# Mutational analysis of a minibinder against a Hadesarchaea CBS domain protein

The target is a CBS domain-containing protein from a Hadesarchaea archaeon.

Target sequence: MSELSLRLRSRGLHMGIPVKELMSEKVVTVEVDTPLAKVAETMRRRNVGCVVVCERGKPVGVITEWDIMRKVVEKNLEPGRFRARDVMSSPLISVTRGTDVMEALKLMVKRRIRRLPVVEGGRLLGIVTLVDLFSVVQERREMVAEVEKIVGRK

Starting binder sequence: QEYTEEEIEEALEESDRLLARAKKLVIEVDKEAFKLMKKNGGKISRKELERLDKLQDMVTKALAVFFDLQ

Backbone model:
């Protein structure tokens, strides 16, 4: 690993910020048997691009606008025949509230997802977005760089 | 191999530009996907979906470079 890479790693890697500090606790949910038309209406009415699908209070999947477009619209399927369970991405990909922001970001990139439910002990605690994670990483890199300028000048 | 302070600063600035670009691309992807979904049952072409996939690939590539620097 080069000196440059080591220097950059010290500025950005593992800042110790848990996702609970970024997550939105107000998560829009639907039940597994919710008709897809109602899911789409809920997303429109609540102005969200993602809902968490629950079964008996337990989070079991996610539906994004991308899921609907790829699984129903692109295939020219009749939306009236679908329920949330038929379209959702499952099993649920999630993190715990103590998960580090960098680890959550890596998971989102690896899985090509932009929203990540925060689940602990089978309970839905919140949701984080890729944009939220980028913002925190960017801000912390700027802060570390500024501190290093002050210290390195001395 | 030893780098000058100017070379290190330039590399960090480039990394920050890549991160800022990736953030902008994610916002654009989310906005476009939401717009296309509001056309529900409409004329969403494969070309439009491929454009969204291309934007997502650009985000992934920018972040891969960022992580390689970490």
């Amino acid at each position: 690993m080069s000196e440059l890479s080591l220097r950059l790693r010290s500025r950005g890697l593992h800042m110790g910020i848990p996702v609970k500090e970024l997550m939105s606790e107000k998560v829009v949910t639907v039940e597994v048997d919710t008709p897809l038309a109602k899911v789409a209406e809920t997303m429109r009415r609540r102005n969200v691009g993602c809902v968490v699908v629950c079964e008996r209070g337990k989070p079991v999947g996610v539906i994004t606008e991308w899921d609907i477009m790829r699984k129903v619209v692109e295939k020219n399927l009749e939306p009236g025949r679908f329920r949330a369970r038929d379209v959702m991405s499952s099993p649920l990909i999630s993190v715990t509230r103590g998960t580090d922001v960098m680890e959550a970001l890596k998971l989102m990139v690896k899985r090509r997802i932009r929203r990540l439910p925060v689940v602990e002990g089978g309970r839905l605690l919140g949701i984080v977005t890729l944009v939220d994670l980028f913002s925190v990483v960017q801000e912390r890199r700027e802060m570390v760089a500024e501190v290093e300028k002050i210290v390195g000048r001395k | 191999q030893e780098y000058t302070e100017e070379e290190i600063e330039e590399a960090l600035e480039e990394s920050d530009r890549l991160l800022a670009r990736a953030k902008k691309l994610v916002i654009e992807v989310d906005k476009e996907a939401f717009k296309l979904m509001k056309k529900n049952g409409g004329k969403i072409s494969r070309k439009e979906l491929e454009r969204l996939d291309k934007l997502q690939d650009m985000v992934t590539k920018a972040l891969a470079v960022f992580f390689d620097l970490q």

All structures and binding changes described here are computed rather than measured, and reflect a model's assessment of each variant's interface.

## 1. Candidate p.Lys23His

This candidate replaces a lysine in the binder's first helix with the shorter, mostly uncharged histidine. The starting design cannot be placed reliably on the target, so Lys23 has no assignable partner. Computed binding is essentially unchanged. The placement stays uncertain, and the mutation is not kept.

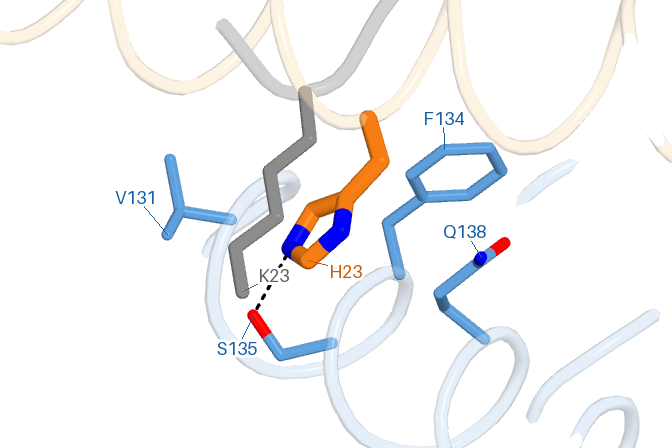
The p.Lys23His site with target Val131, Phe134, Ser135 and Gln138, showing the old side chain in gray, the new one in orange and target residues in blue. Here and below, any dashes link polar atoms that lie close in one sampled model; the description keeps to bonds found in a majority of the models.

## 2. Candidate p.Tyr3Glu, p.Asp16Gln, p.Phe34Leu, p.Leu69Phe

These mutations put an acid near the binder's N-terminus, remove a charge and an aromatic ring from helix 1, and add a ring to helix 2. None of the original residues has known contacts. The combination is computed to be unfavorable. With no dependable model of the complex, the cause cannot be traced.

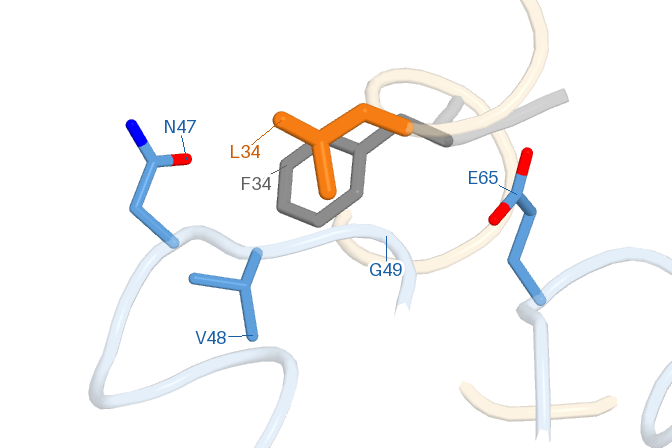
Binder p.Phe34Leu with target Asn47, Val48, Gly49 and Glu65.

## 3. Candidate p.Met37Arg

A flexible, hydrophobic methionine in helix 1, with no established partner, becomes a positively charged arginine. The candidate ranks about level with the starting design. The added charge does not settle where the binder sits, and methionine stays.

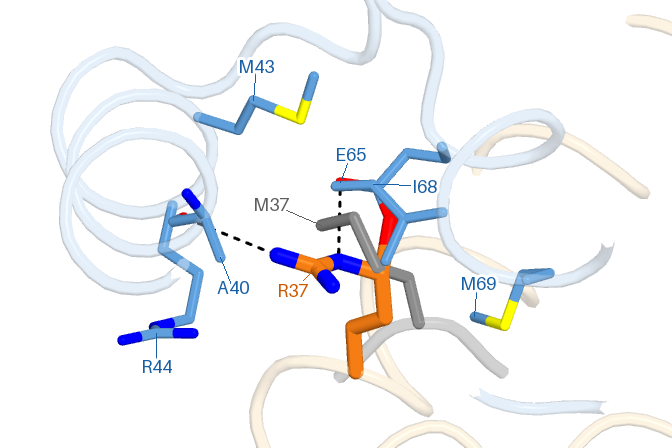
Binder p.Met37Arg with target Ala40, Met43, Arg44, Glu65, Ile68 and Met69.

## 4. Candidate p.Leu63Asn, p.Phe66Leu, p.Gln70Asp

Helix 2 gains a polar amide and loses a ring, while the binder's last residue becomes acidic. The earlier contacts of these positions are unknown. The result is a predicted loss. Reduced hydrophobic surface could contribute, but the binding mode is too uncertain to support that inference.

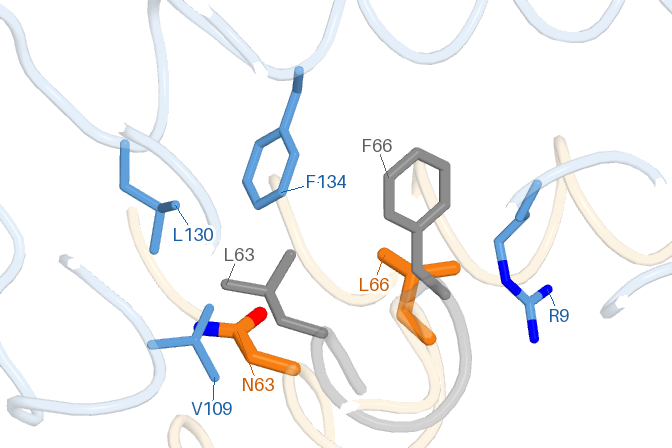
Binder p.Leu63Asn and p.Phe66Leu with target Arg9, Val109, Leu130 and Phe134, the old binder superimposed on the new pose.

## 5. Candidate p.Glu9Ile, p.Ile44Leu, p.Leu49Ile

An acid in helix 1 becomes hydrophobic, and leucine and isoleucine trade places between the connecting loop and helix 2. No partners can be assigned to the original residues. Computed binding goes down. The candidate also lacks a reliable position on the target, leaving the decline unexplained.

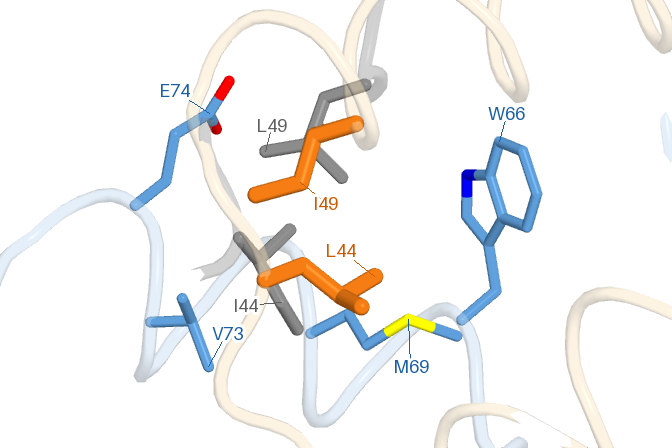
Binder p.Leu49Ile and p.Ile44Leu with target Trp66, Met69, Val73 and Glu74.

## 6. Candidate p.Tyr3Phe, p.Glu5Asn, p.Glu9Asn, p.Lys23Glu

Here the binder loses a hydroxyl and two acids near its N-terminus, and the charge at position 23 is reversed, all at sites without defined contacts. No appreciable gain or loss is predicted. Since the complex remains unresolved, this says little about whether these charges matter, and the mutations are dropped.

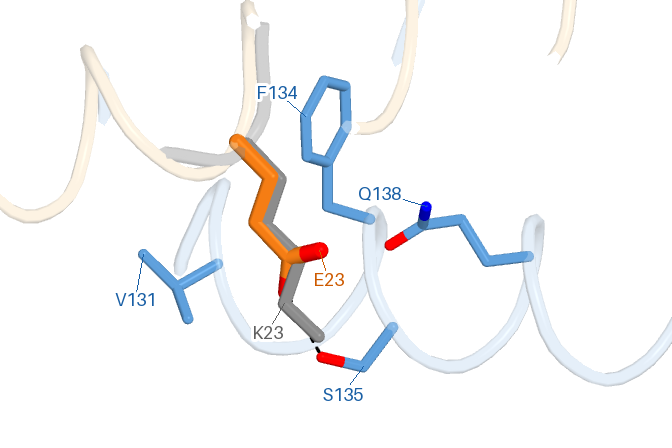
Binder p.Lys23Glu with target Val131, Phe134, Ser135 and Gln138.

## 7. Candidate p.Ile8Leu

Ile8, early in helix 1 and without a known partner, becomes its isomer leucine. The change is computed to be neutral. Leucine generally suits helices better, but the binder's orientation is no clearer, and isoleucine is retained.

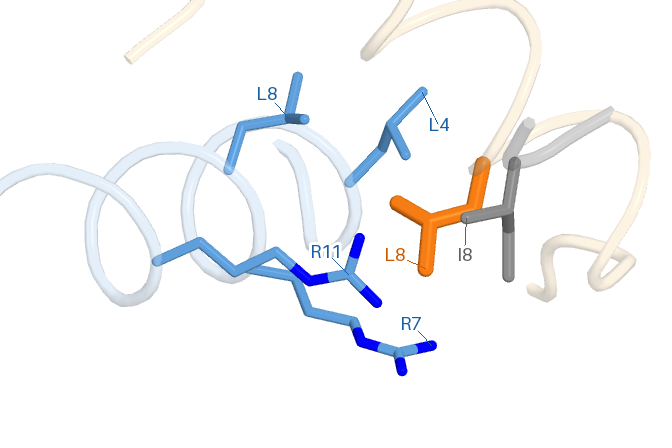
Binder p.Ile8Leu with target Leu4, Arg7, Leu8 and Arg11.

## 8. Candidate p.Glu9Asp, p.Phe66Met, p.Asp68Thr, p.Leu69Ala

This candidate shortens an acid in helix 1 and, at the end of helix 2, removes a ring, a charge and most of a leucine side chain. What those residues touched is undetermined. It ranks worse than the starting design. No trustworthy contacts emerge to single out a cause.

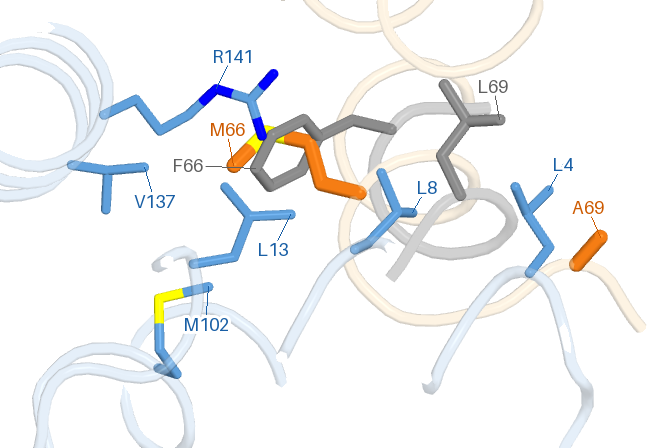
Binder p.Phe66Met and p.Leu69Ala with target Leu4, Leu8, Leu13, Met102, Val137 and Arg141.

## 9. Candidate p.Ile8Val, p.Leu19Met, p.Leu69Phe

Two hydrophobic residues in helix 1 and one in helix 2, none with assignable contacts, change size or shape. Together they give a predicted loss, and the binder's position stays in doubt. Although p.Leu69Phe also appeared in the unfavorable candidate 2, it is not isolated in either case.

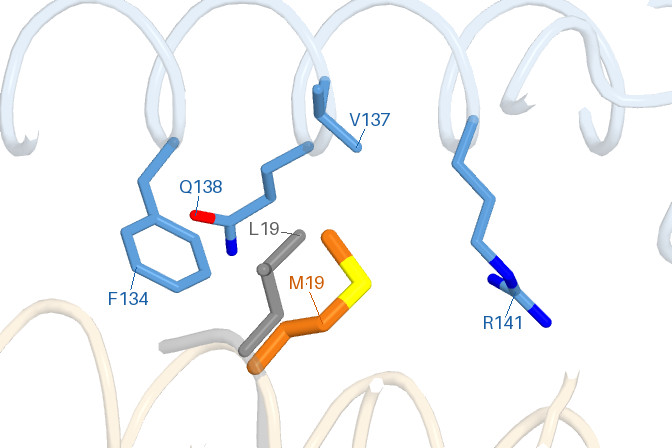
Binder p.Leu19Met with target Phe134, Val137, Gln138 and Arg141.

## 10. Candidate p.Phe66Tyr

A hydroxyl is added to the ring of Phe66 in helix 2, whose surroundings are undefined. Computed binding falls. No reliable complex shows why, but this single mutation suggests a preference for phenylalanine, consistent with the losses in the groups containing leucine or methionine here. The starting design remains the best design so far.

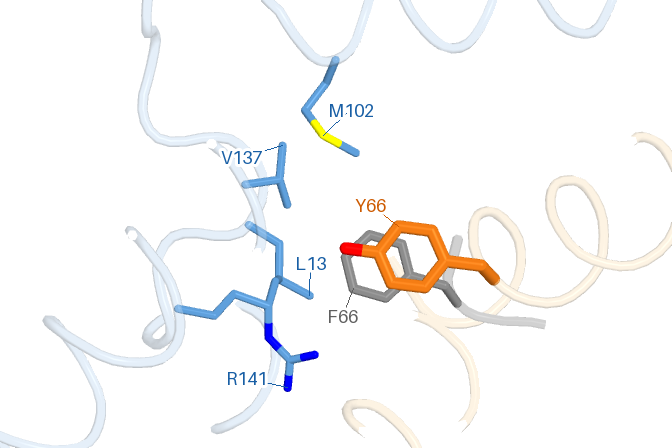
Binder p.Phe66Tyr with target Leu13, Met102, Val137 and Arg141.

## 11. Candidate p.Glu5Ser, p.Leu12Arg, p.Leu52Phe, p.Leu63Gln

In helix 1, an acid becomes serine and a leucine becomes arginine. In helix 2, one leucine turns aromatic and another polar. None has an established partner. The set is computed to be unfavorable. As in candidate 4, an amide at position 63 accompanies a loss, though the uncertain placement and other mutations prevent attribution.

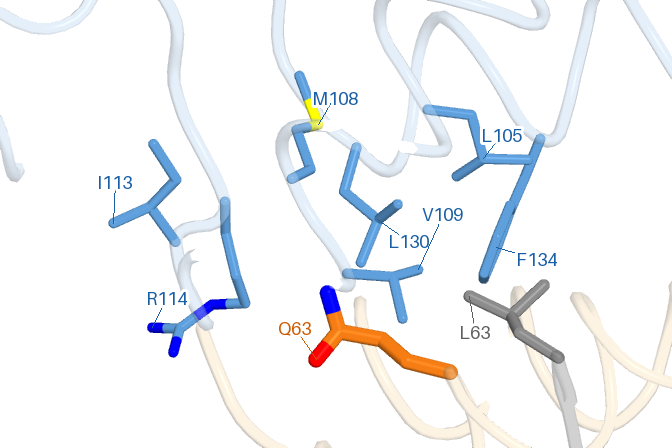
Binder p.Leu63Gln with target Leu105, Met108, Val109, Leu130 and Phe134.

## 12. Candidate p.Lys23His, p.Ala33Thr, p.Phe34His

Three helix 1 residues without defined contacts receive uncharged side chains capable of hydrogen bonding. Computed binding goes up, and this candidate becomes the best design so far.

The binder now has a well-defined position. Its His23 lies against target Phe134, Ser135 and Gln138, donating or accepting a hydrogen bond with Gln138. Thr33 rests on target Glu65 and Met69, while His34 packs against Glu65 and hydrogen bonds to it. Phenylalanine and leucine side chains cannot make that bond, so it may help fix the helix in place. Because p.Lys23His alone was neutral, the gain appears to need at least one of the other mutations.

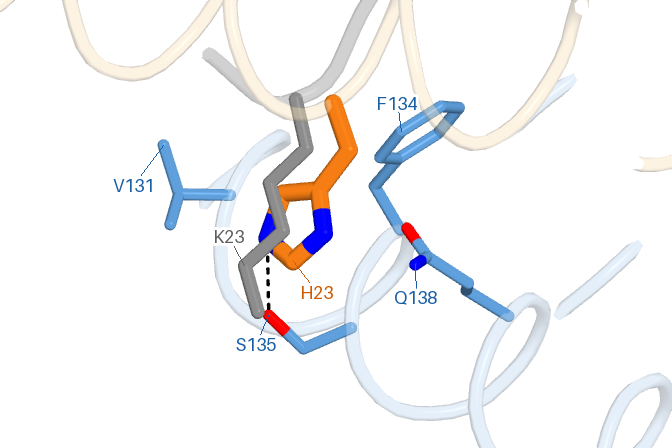
Binder p.Lys23His with target Val131, Phe134, Ser135 and Gln138.

## 13. Candidate p.Ala22Trp

Ala22 in helix 1 sits against target Phe134 and is replaced by the bulkiest side chain, tryptophan. The candidate ranks worse than the best design so far, and the binder can no longer be placed with confidence. The likely reason is crowding, since a methyl group already reaches the target's ring and an indole would need much more room. Alanine stays.

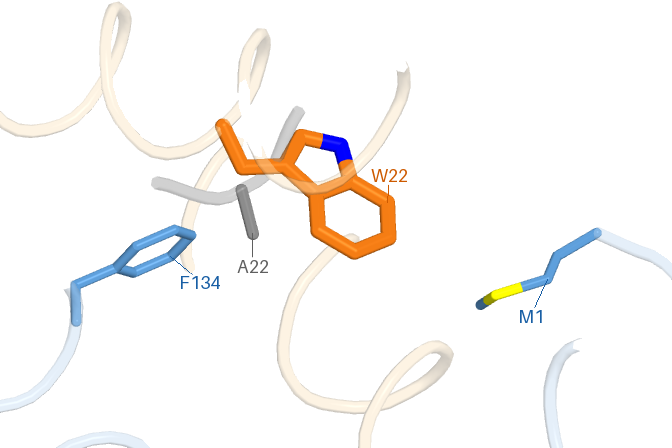
Binder p.Ala22Trp with target Met1 and Phe134.

## 14. Candidate p.Met37Phe

Met37 in helix 1, which touches target Glu65, Ile68 and Met69, becomes phenylalanine. The mutation brings a predicted gain and is carried forward.

The ring keeps those partners and also reaches target Ala40, Met43 and Arg44. A broad, rigid side chain probably fills this largely hydrophobic recess better than a slender one. Arginine gave no benefit here, although it was tried before the binder had a defined position. Elsewhere, binder Asp30 meets target Val131, Thr33 hydrogen bonds to target Arg114, and Leu49 reaches target Trp66, while binder Asp53 loses its salt bridge to target Arg70.

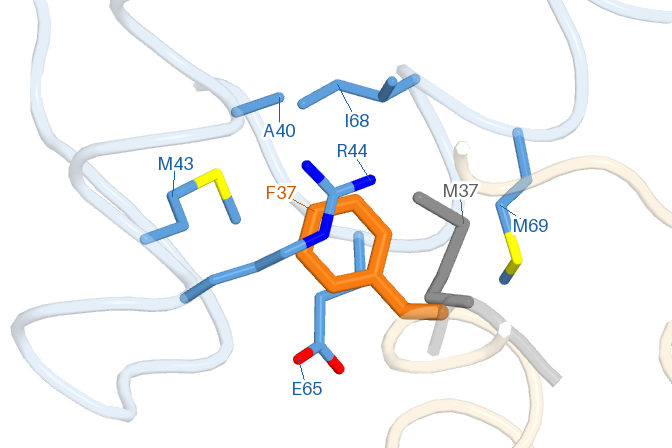
Binder p.Met37Phe with target Ala40, Met43, Arg44, Glu65, Ile68 and Met69.

## 15. Candidate p.Lys38Arg, p.Leu52Pro, p.Leu63Met, p.Gln70Glu

Lys38 in helix 1 only grazes target Asn47. In helix 2, Leu52 rests on target Trp66, and Leu63 on target Val109, Leu130 and Phe134. The terminal Gln70 touches target Leu13. With all four replaced, computed binding rises sharply, making this the best design so far.

Arg38 now lies against target Arg44, plausibly because arginines can stack despite their like charges. Pro52 keeps the contact with Trp66, and Glu70 with Leu13. Met63 retains Val109 and Phe134 but gives up Leu130, and unlike the amides tried earlier it remains hydrophobic. Binder Leu49 gains target Met69, whereas the contacts just made by Asp30 and Thr33 disappear, as does the packing of His23 on target Gln138.

These modest shifts do not explain so large a gain, and no single mutation can be credited. Proline usually disrupts helices, so its success as part of this group should not be generalized.

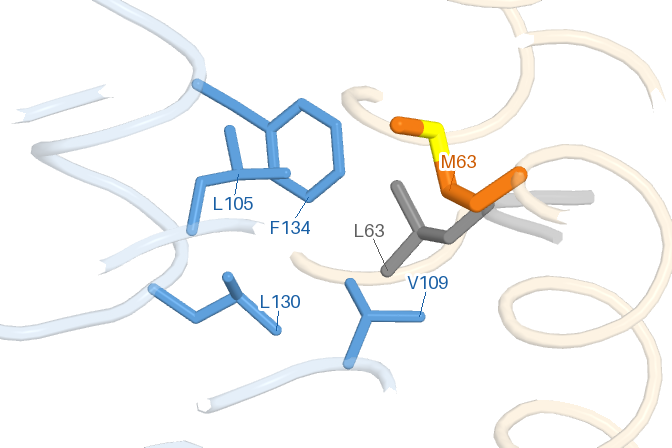
Binder p.Leu63Met with target Leu105, Val109, Leu130 and Phe134.

## 16. Candidate p.Val29Ala, p.Gly42Ala, p.Leu49Arg

Val29 in helix 1 touches target Arg114, Gly42 in the loop has no persistent partner, and Leu49 in helix 2 covers target Trp66, Met69 and Val73. The candidate ranks about the same as the best design so far and is not adopted.

Ala29 still reaches Arg114, and Ala42 stays clear of the target. Arg49 leaves the hydrophobic patch for target Glu74. Binder Thr33 regains its hydrogen bond to Arg114, but Ile44 parts from target Met69 and Asp53 loses its salt bridge to target Arg112. The gains and losses may roughly cancel.

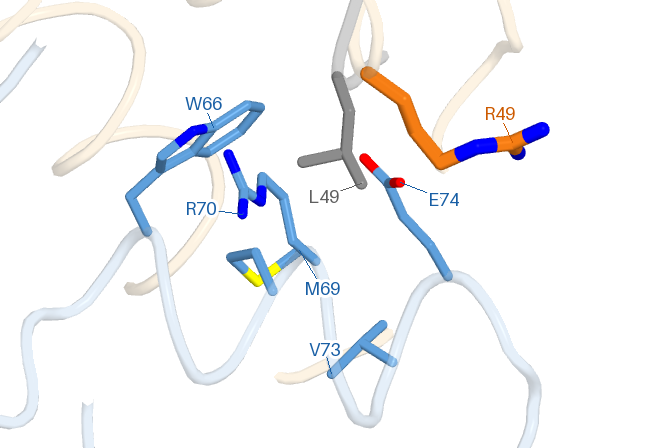
Binder p.Leu49Arg with target Trp66, Met69, Arg70, Val73 and Glu74.

## 17. Candidate p.Glu9Lys, p.Ser15Lys, p.Asp16Asn, p.Gln56Asp

All four original residues face target arginines. In helix 1, Glu9 forms a salt bridge with Arg7, Ser15 hydrogen bonds to Arg141, and Asp16 pairs with Arg11 and Arg141. In helix 2, Gln56 packs on Arg112 and hydrogen bonds to Arg114. The combination is computed to be unfavorable and is discarded.

Lys9 has no lasting partner, Lys15 brings a positive charge close to target Arg141, and Asn16 keeps only a hydrogen bond to that arginine. Asp56 has a complementary charge but hardly reaches target Arg112 and Arg114, presumably because it is shorter. Other contacts shift, including a new salt bridge from binder Glu5 to target Arg11. Poorer charge matching is the likely cause overall, though the individual contributions cannot be separated.

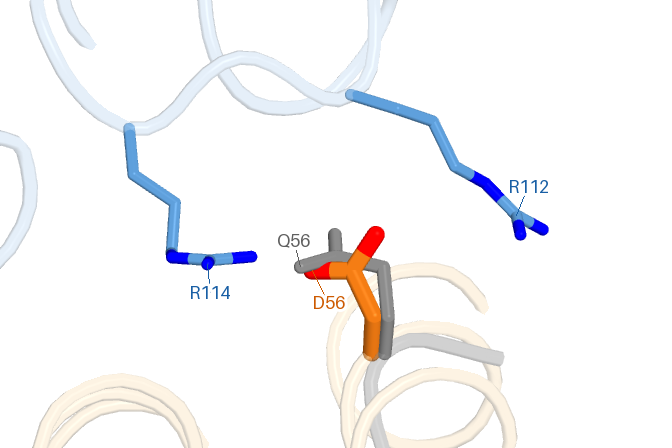
Binder p.Gln56Asp with target Arg112 and Arg114.

## The resulting design and the target's preferences

Candidate 15 is the best design overall. It ranks far better than the start and has a confidently predicted interface, carrying p.Lys23His, p.Ala33Thr, p.Phe34His, p.Met37Phe, p.Lys38Arg, p.Leu52Pro, p.Leu63Met and p.Gln70Glu.

Final binder sequence: QEYTEEEIEEALEESDRLLARAHKLVIEVDKETHKLFRKNGGKISRKELERPDKLQDMVTKAMAVFFDLE

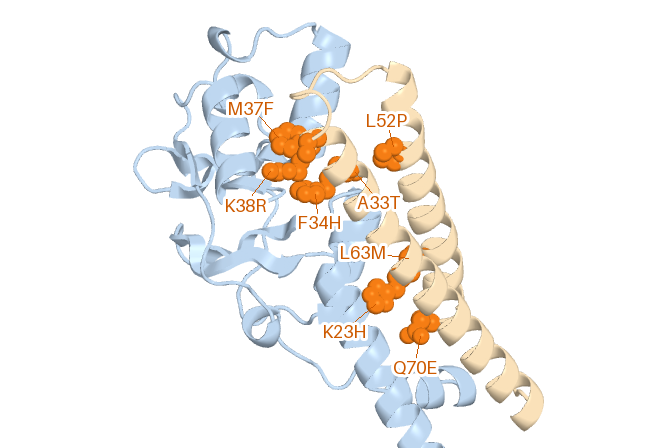
The final complex, with the target in pale blue, the binder in pale orange and side chains that differ from the start as orange spheres.

The predictions favor hydrophobic coverage of two target regions. Around target Phe134, the binder supplies Leu19, Val26, Met63 and a small Ala22, with Phe66 nearby on target Met102 and Arg141. The other region takes an aromatic ring at binder position 37, against target Ala40, Met43, Ile68 and Met69, which is the only gain isolated to one mutation. Binder Leu36, Ile44, Leu49 and Pro52 extend this coverage across target Trp66, Met69 and Val73.

Polar partners border these regions in the model. Binder His23 hydrogen bonds to target Ser135 and Gln138, and His34 to target Glu65. The target's arginines are met by acids, with binder Glu5 and Glu9 at Arg7, Asp16 at Arg11 and Arg141, Asp30 at Arg114 and Arg115, and Asp53 and Asp57 at Arg112. Binder Ser15, Gln56 and Thr60 add hydrogen bonds to arginines.

The predictions disfavor tryptophan at binder position 22 and, in the starting background, tyrosine at 66. On the weaker evidence of grouped mutations, they also argue against amides at 63, a shortened side chain at 56, loss of the acid at 16, and positive charges at 9 and 15 facing the target's arginines.